A phenylalanine stands out at this site, set in a loop among acidic and polar residues, beside a run of strands and a proline-rich stretch. It belongs to our target, an anti-sigma factor from Micromonospora.

Target sequence: MIGTAAVLRDGTPAEPTVLASAPLAAYGSTPPTARGDARVLGSGELHLHVTNLPAVPGYYEVWLINPQNMEMFSVGVLGDGSDVLLPLPPNVDLGQYSVVDVSAEEFDNNTAHSGDSLLRGSLTG

We start from an 87-residue helical minibinder: QNSFSITESPEYGLELFRMLIKLLAYSIAGKKKEIKEIIEQIKKQLKKVPKSKLKYIENMIKWFRELFPAIPKKYLDYLLKEVKKLQ

Predicted structure:
Amino acid sequence: MIGTAAVLRDGTPAEPTVLASAPLAAYGSTPPTARGDARVLGSGELHLHVTNLPAVPGYYEVWLINPQNMEMFSVGVLGDGSDVLLPLPPNVDLGQYSVVDVSAEEFDNNTAHSGDSLLRGSLTG
Amino acid sequence: QNSFSITESPEYGLELFRMLIKLLAYSIAGKKKEIKEIIEQIKKQLKKVPKSKLKYIENMIKWFRELFPAIPKKYLDYLLKEVKKLQ
């Protein structure tokens, strides 16, 4: 009974290994129906799925944050879709940069995090 | 193929990486004025990078060129030429 299960599982080469995951909850004043899920894959990519994000005049940006010292860096941009696959920079220590954050950012050349977090969650493996 | 590390030059690597993410966002959104402005900021930041670290920055820009096709190649090729001038 392998063919039916393969179709339901896509029947393709092995599914990517999930090294860590984070449910993302609405942060601050973000409507509580906003949700997300982040998964760090063995391929070195971050898969992000979001629903019900409020519209923003700028764009959505994705960050990894070290909660011990609040150092952070951006890992990419979430476009118009509900899903994105973001390549992570090499050598990221996910034990330290364990918080995933999605923010509303402006087209203003300010490289600092805006302070307008929409979703946030902690990676666990 | 050599990788890069954003922690290799923390003052320069993290800031340049973030500026390249801004370039990505502007390119996706078609924000032509902002593209021009962030490219000039990147050029200024490149001048602050020690020569011994410019290879890692070159690899970072090539990594963006490979993995973020939404950024028109001409911008990244231009920045790679600017890095070469500094080496």

All structures and outcomes here are computed, not measured. Each mutant is made from and compared with the working design, the best so far, and its edits carry forward only where stated.

We begin with Leu24Ile, in helix 1, where leucine rests against the target's Val77. The change seems to do nothing to predicted binding. Isoleucine only grazes Val77, suggesting that a snug fit here matters little.

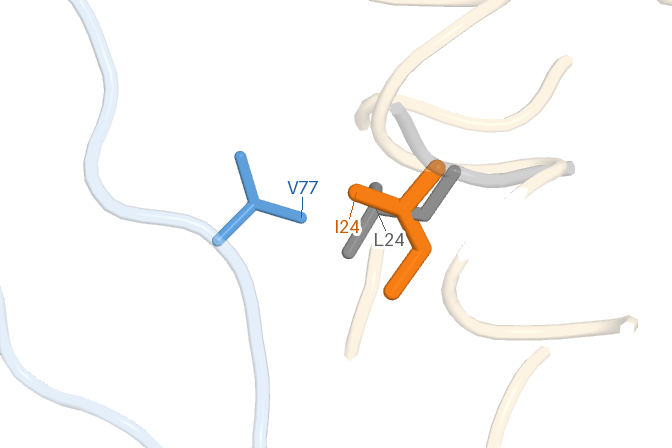
Leu24Ile beside target Val77, with the old side chain gray, the new one orange and the target blue. Here and below, any dashes link polar atoms that lie close in one sampled model; a bond that most other predictions lack is treated as absent in the text.

Glu15Ile replaces a helix 1 glutamate that hydrogen-bonds to target Thr111. It may leave the binder equally potent, by prediction. Isoleucine still lies against Thr111, now joined by binder Met19, so nonpolar contact may offset the lost bond.

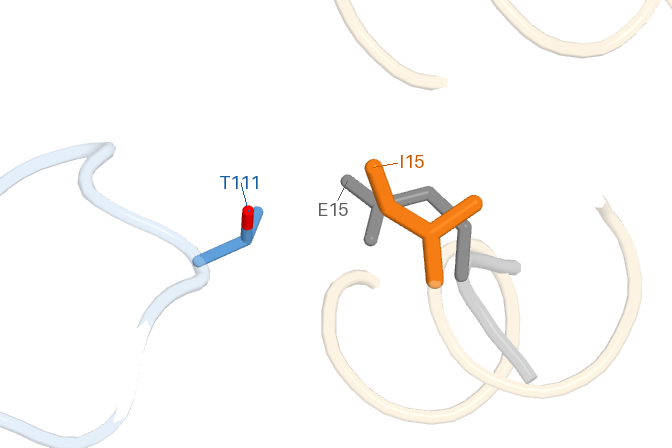
Glu15Ile beside target Thr111.

Now take Phe17Arg with Glu34Lys. Phe17, in helix 1, leans on target Pro89, while Glu34, in helix 2, brushes target Phe107 and Asn109. This mutant is predicted to engage the target more strongly, and both edits enter the working design. Arg17 keeps the proline contact and hydrogen-bonds to the backbone of target Ser74 and Val75. Lys34 puts a positive charge near target Asp108. Either could help, and this mutant cannot separate them.

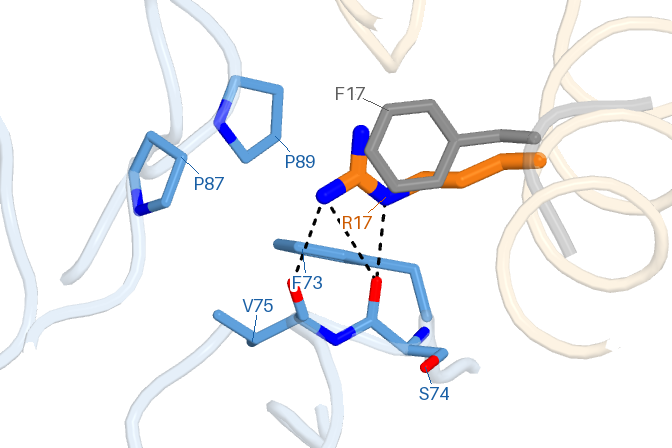
Phe17Arg with target Ser74, Val75 and Pro89.

Gln41Tyr alters a helix 2 glutamine that hydrogen-bonds to the backbone of target Asn109. For this binder, the edit is modelled as binding-neutral. Tyrosine finds no lasting contact, so that bond appears dispensable.

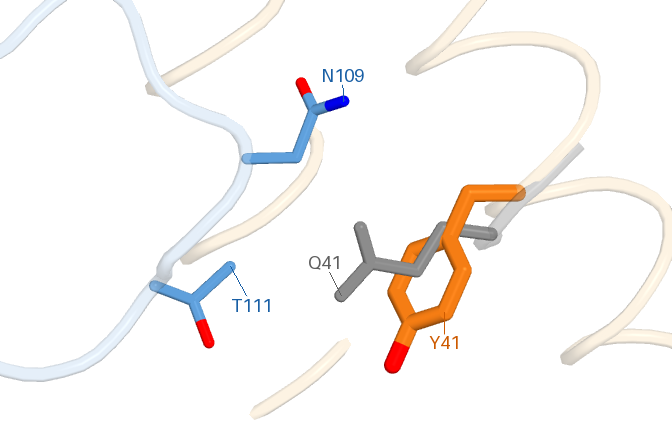
Gln41Tyr with target Asn109 and Thr111.

Gln41Asn shortens the same glutamine, and comes with Phe68Tyr, at a loop residue resting on target Pro87. We annotate the pair as affinity-neutral in prediction. Asn41 scarcely reaches Asn109, while Tyr68 keeps Pro87 and bonds to the backbone of target Val75. Loss and gain may cancel, or both may be minor.

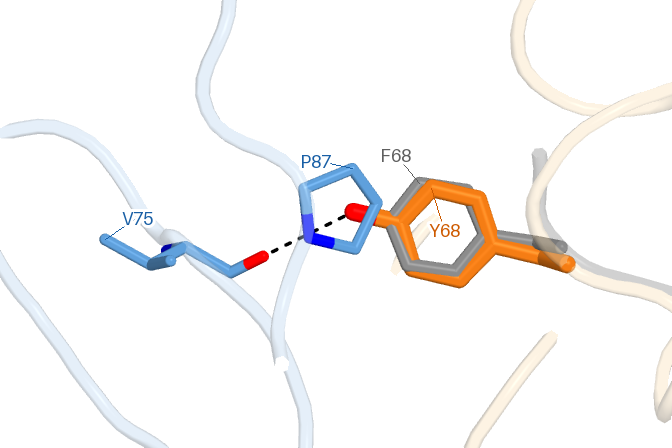
Phe68Tyr with target Val75 and Pro87.

Next come Phe4Tyr and Lys34Tyr. Phe4, in a loop, touches target Pro90, and Lys34 skims the target loop from Phe107 to Asn109. The changes seem to leave computed binding where it was. Tyr4 shifts to target Pro89, Tyr34 settles against Phe107 and Asp108, and binder Gln41 loses its hydrogen bond. A positive charge at binder position 34 looks optional.

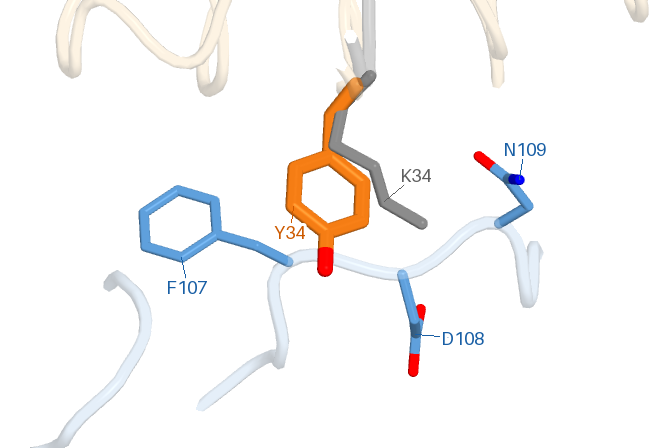
Lys34Tyr with target Phe107, Asp108 and Asn109.

Arg17Ile removes the arginine that touches target Pro89 and bonds to the Ser74 and Val75 backbone. The binder is expected to remain about as potent. Isoleucine makes only glancing contact with Ser74, so those bonds seem unnecessary. The earlier gain might instead reflect the loss of phenylalanine or the edit at position 34.

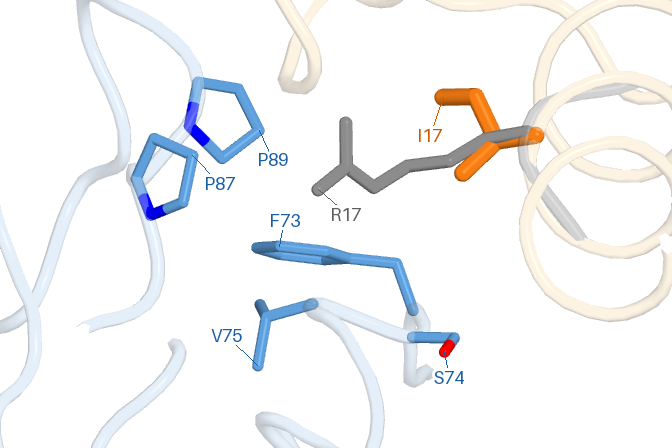
Arg17Ile with target Ser74, Val75 and Pro89.

Consider Phe4Arg with Lys22His. Phe4 sits on target Pro90. Lys22, in helix 1, forms a salt bridge with target Asp108 and hydrogen-bonds to the backbone of Glu106, Asp108 and Asn110. The mutant is predicted to engage the target far less strongly than the working design. Arg4 leaves the proline and merely brushes target Asn91. His22 bonds to target Tyr59 and the Asn110 backbone but forms no salt bridge, and binder Tyr26, Ile38 and Gln41 lose contacts with that loop. A short, mostly neutral histidine probably substitutes poorly for lysine, though Arg4 may share the blame.

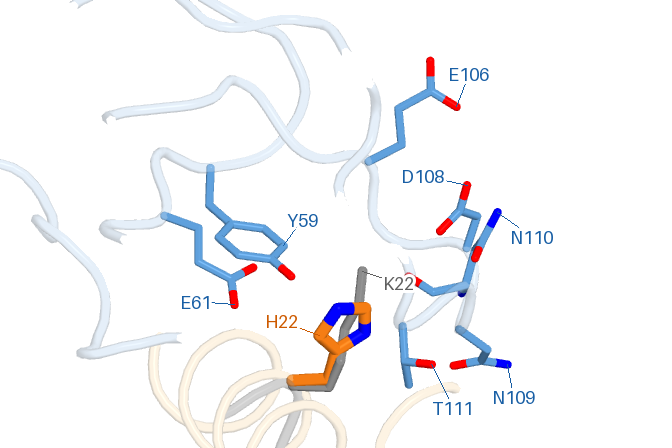
Lys22His with target Tyr59, Glu106, Asp108 and Asn110.

Arg17Ile returns with Phe68Ile, replacing the arginine bonded to the target strand and the ring on target Pro87. Together they are binding-neutral in the model. Ile17 again hardly meets Ser74, and Ile68 keeps the proline contact, which apparently needs no aromatic ring.

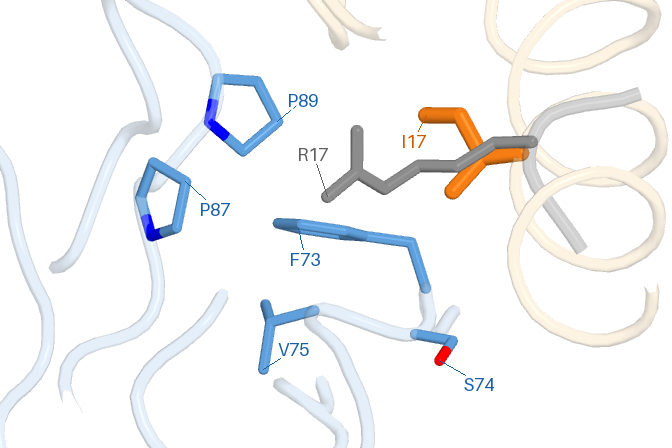
Arg17Ile with target Ser74, Val75, Pro87 and Pro89.

Another mutant combines Ile21Arg and Glu37Thr. Ile21, in helix 1, lies against target Glu61, Ser74 and Gly76, and Glu37, in helix 2, hydrogen-bonds to target Asn109. The predicted verdict is strongly affinity-reducing. The mutant cannot be placed reliably on the target, so we have no new contacts to read. Arginine may be too long for a spot so close to the strands, even with a glutamate nearby, but neither edit is tested alone.

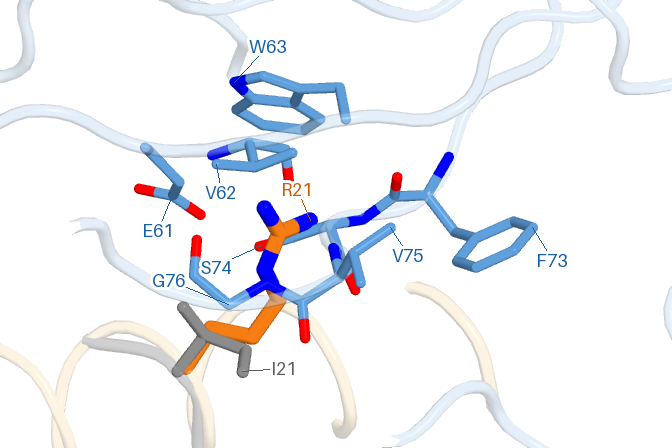
Ile21Arg, laid onto the earlier design's pose, with target Glu61, Ser74 and Gly76.

Asn2Ser changes a loop residue with no stable partner on the target. It seems to make no difference to predicted binding. Serine just reaches target Pro90, as befits a position at the fringe.

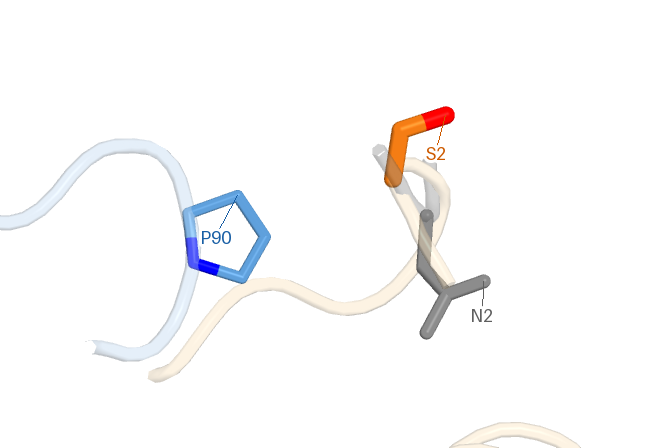
Asn2Ser beside target Pro90.

Lys22Glu reverses the charge of the lysine that pairs with target Asp108 and bonds to the surrounding backbone. The prediction is a far less potent binder. Glutamate touches target Asn109 and Thr111 but sits close to the negative Asp108, and binder Tyr26 and Ile38 lose loop contacts. Repulsion is a likely cause, along with a carboxylate's inability to donate hydrogen bonds to backbone carbonyls.

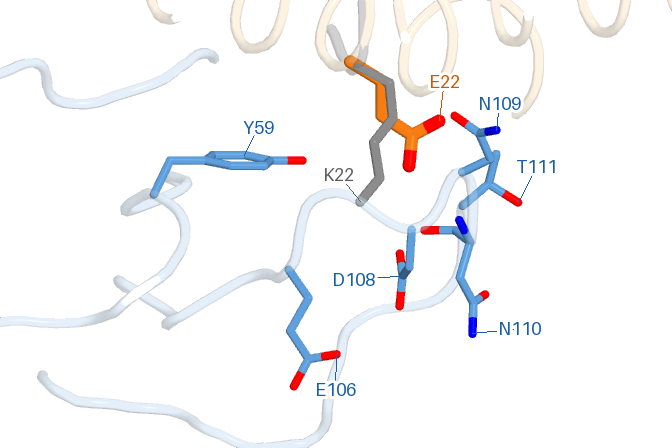
Lys22Glu with target Asp108, Asn109 and Thr111.

Lys22Arg edits the same partner of Asp108, alongside Leu46Phe, at a helix 2 position without steady target contact. This mutant is computed to engage the target about as strongly as the working design. Arg22 forms salt bridges with target Glu105 and Asp108, and bonds to Tyr59 and the Glu106 and Asn110 backbone. Phe46 stays out of the interface. Set beside histidine and glutamate, arginine suggests that this loop wants a long, positive hydrogen-bond donor.

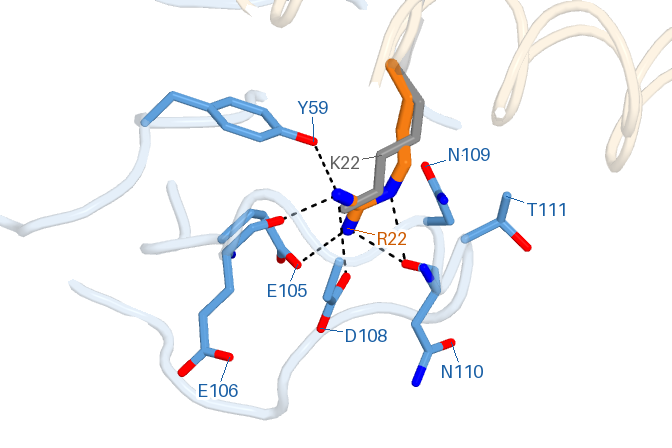
Lys22Arg with target Tyr59, Glu105 and Asp108.

Now pair Glu15Ile with Ile38Lys. Glu15 bonds to target Thr111, and Ile38, in helix 2, rests on target Asn109. For this binder, the pair hinders predicted binding. Both new side chains make only faint contact, and binder Lys22 and Gln41 lose hydrogen bonds to the target loop's backbone. Since Glu15Ile alone is neutral in the starting design, suspicion falls on Lys38, which may disturb the arrangement around Lys22.

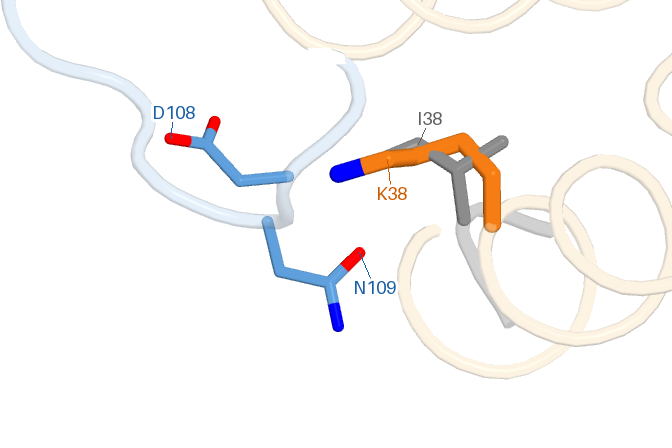
Ile38Lys with target Asp108 and Asn109.

Leu14Asn replaces a helix 1 leucine lying against target Phe73. We annotate it as affinity-enhancing in prediction, and it joins the working design. Asparagine gives up the ring contact and hydrogen-bonds to the backbone of target Met72. Its short amide plausibly satisfies an exposed polar group on the strand, which leucine cannot do.

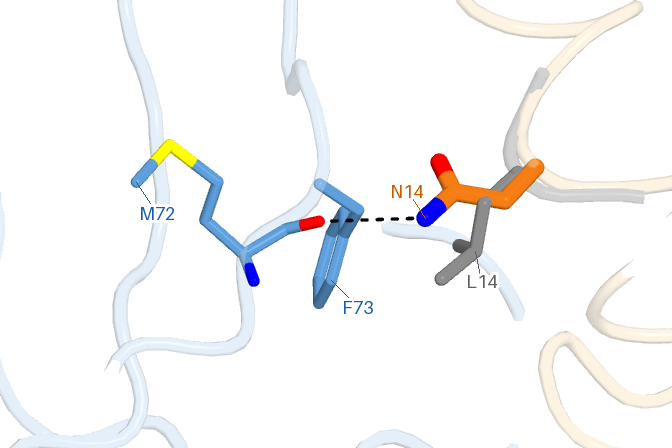
Leu14Asn with target Met72 and Phe73.

Take Ile6Trp with Ile28Gln. Ile6, in a loop, contacts target Pro89, and Ile28, in helix 1, grazes target Val77. The changes seem to do nothing to modelled affinity. Tryptophan finds no steady partner and glutamine still only grazes Val77, so both positions appear peripheral.

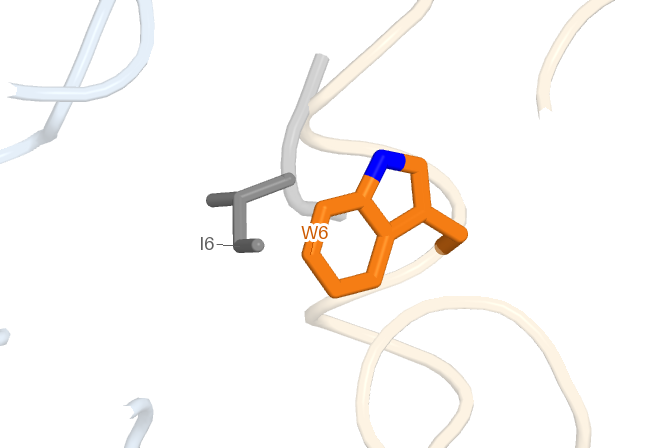
Ile6Trp, with the old binder laid onto the new pose and no target residue near enough to draw.

Ala29Val enlarges a helix 1 residue that touches target Phe107. The binder is predicted to be equally potent. Valine meets the same ring, and its extra bulk seems to be accommodated without benefit.

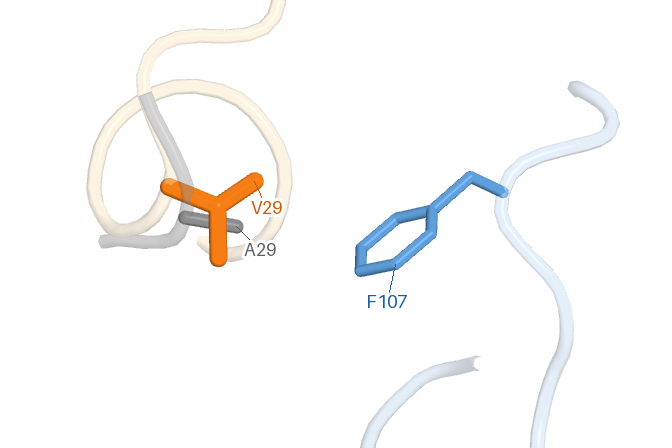
Ala29Val beside target Phe107.

The best design overall carries Leu14Asn, Phe17Arg and Glu34Lys. Its complex is modelled with confidence, and it is predicted to bind far better than the start.

Final sequence: QNSFSITESPEYGNELRRMLIKLLAYSIAGKKKKIKEIIEQIKKQLKKVPKSKLKYIENMIKWFRELFPAIPKKYLDYLLKEVKKLQ

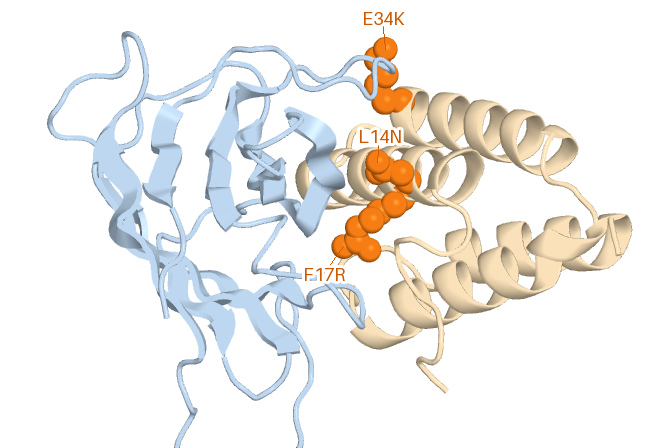
The final complex, with the target pale blue, the binder pale orange and side chains that differ from the start as orange spheres.

What does this target want? The predictions favor a helix 1 that spans the target's strands and its Asp108 loop, with lysine or arginine at binder position 22. They favor asparagine at 14, facing the Met72 backbone, and keeping the binder's Ile21, Glu37 and Ile38, although the evidence for these three comes from paired edits. Arg17 and Lys34 are favored as a pair, yet each appears replaceable. In the modelled complex, binder Tyr26 and Ala29 cover target Phe107, while the hydrophobic binder residues Phe4, Trp63, Leu67 and Phe68 cover the proline-rich stretch.

The predictions argue most clearly against a negative charge at binder position 22. They also disfavor His22 with Arg4, Arg21 with Thr37, and Lys38 with Ile15. Binder positions 2, 6, 24, 28, 29, 41 and 68 tolerate the substitutions tried, with no predicted gain.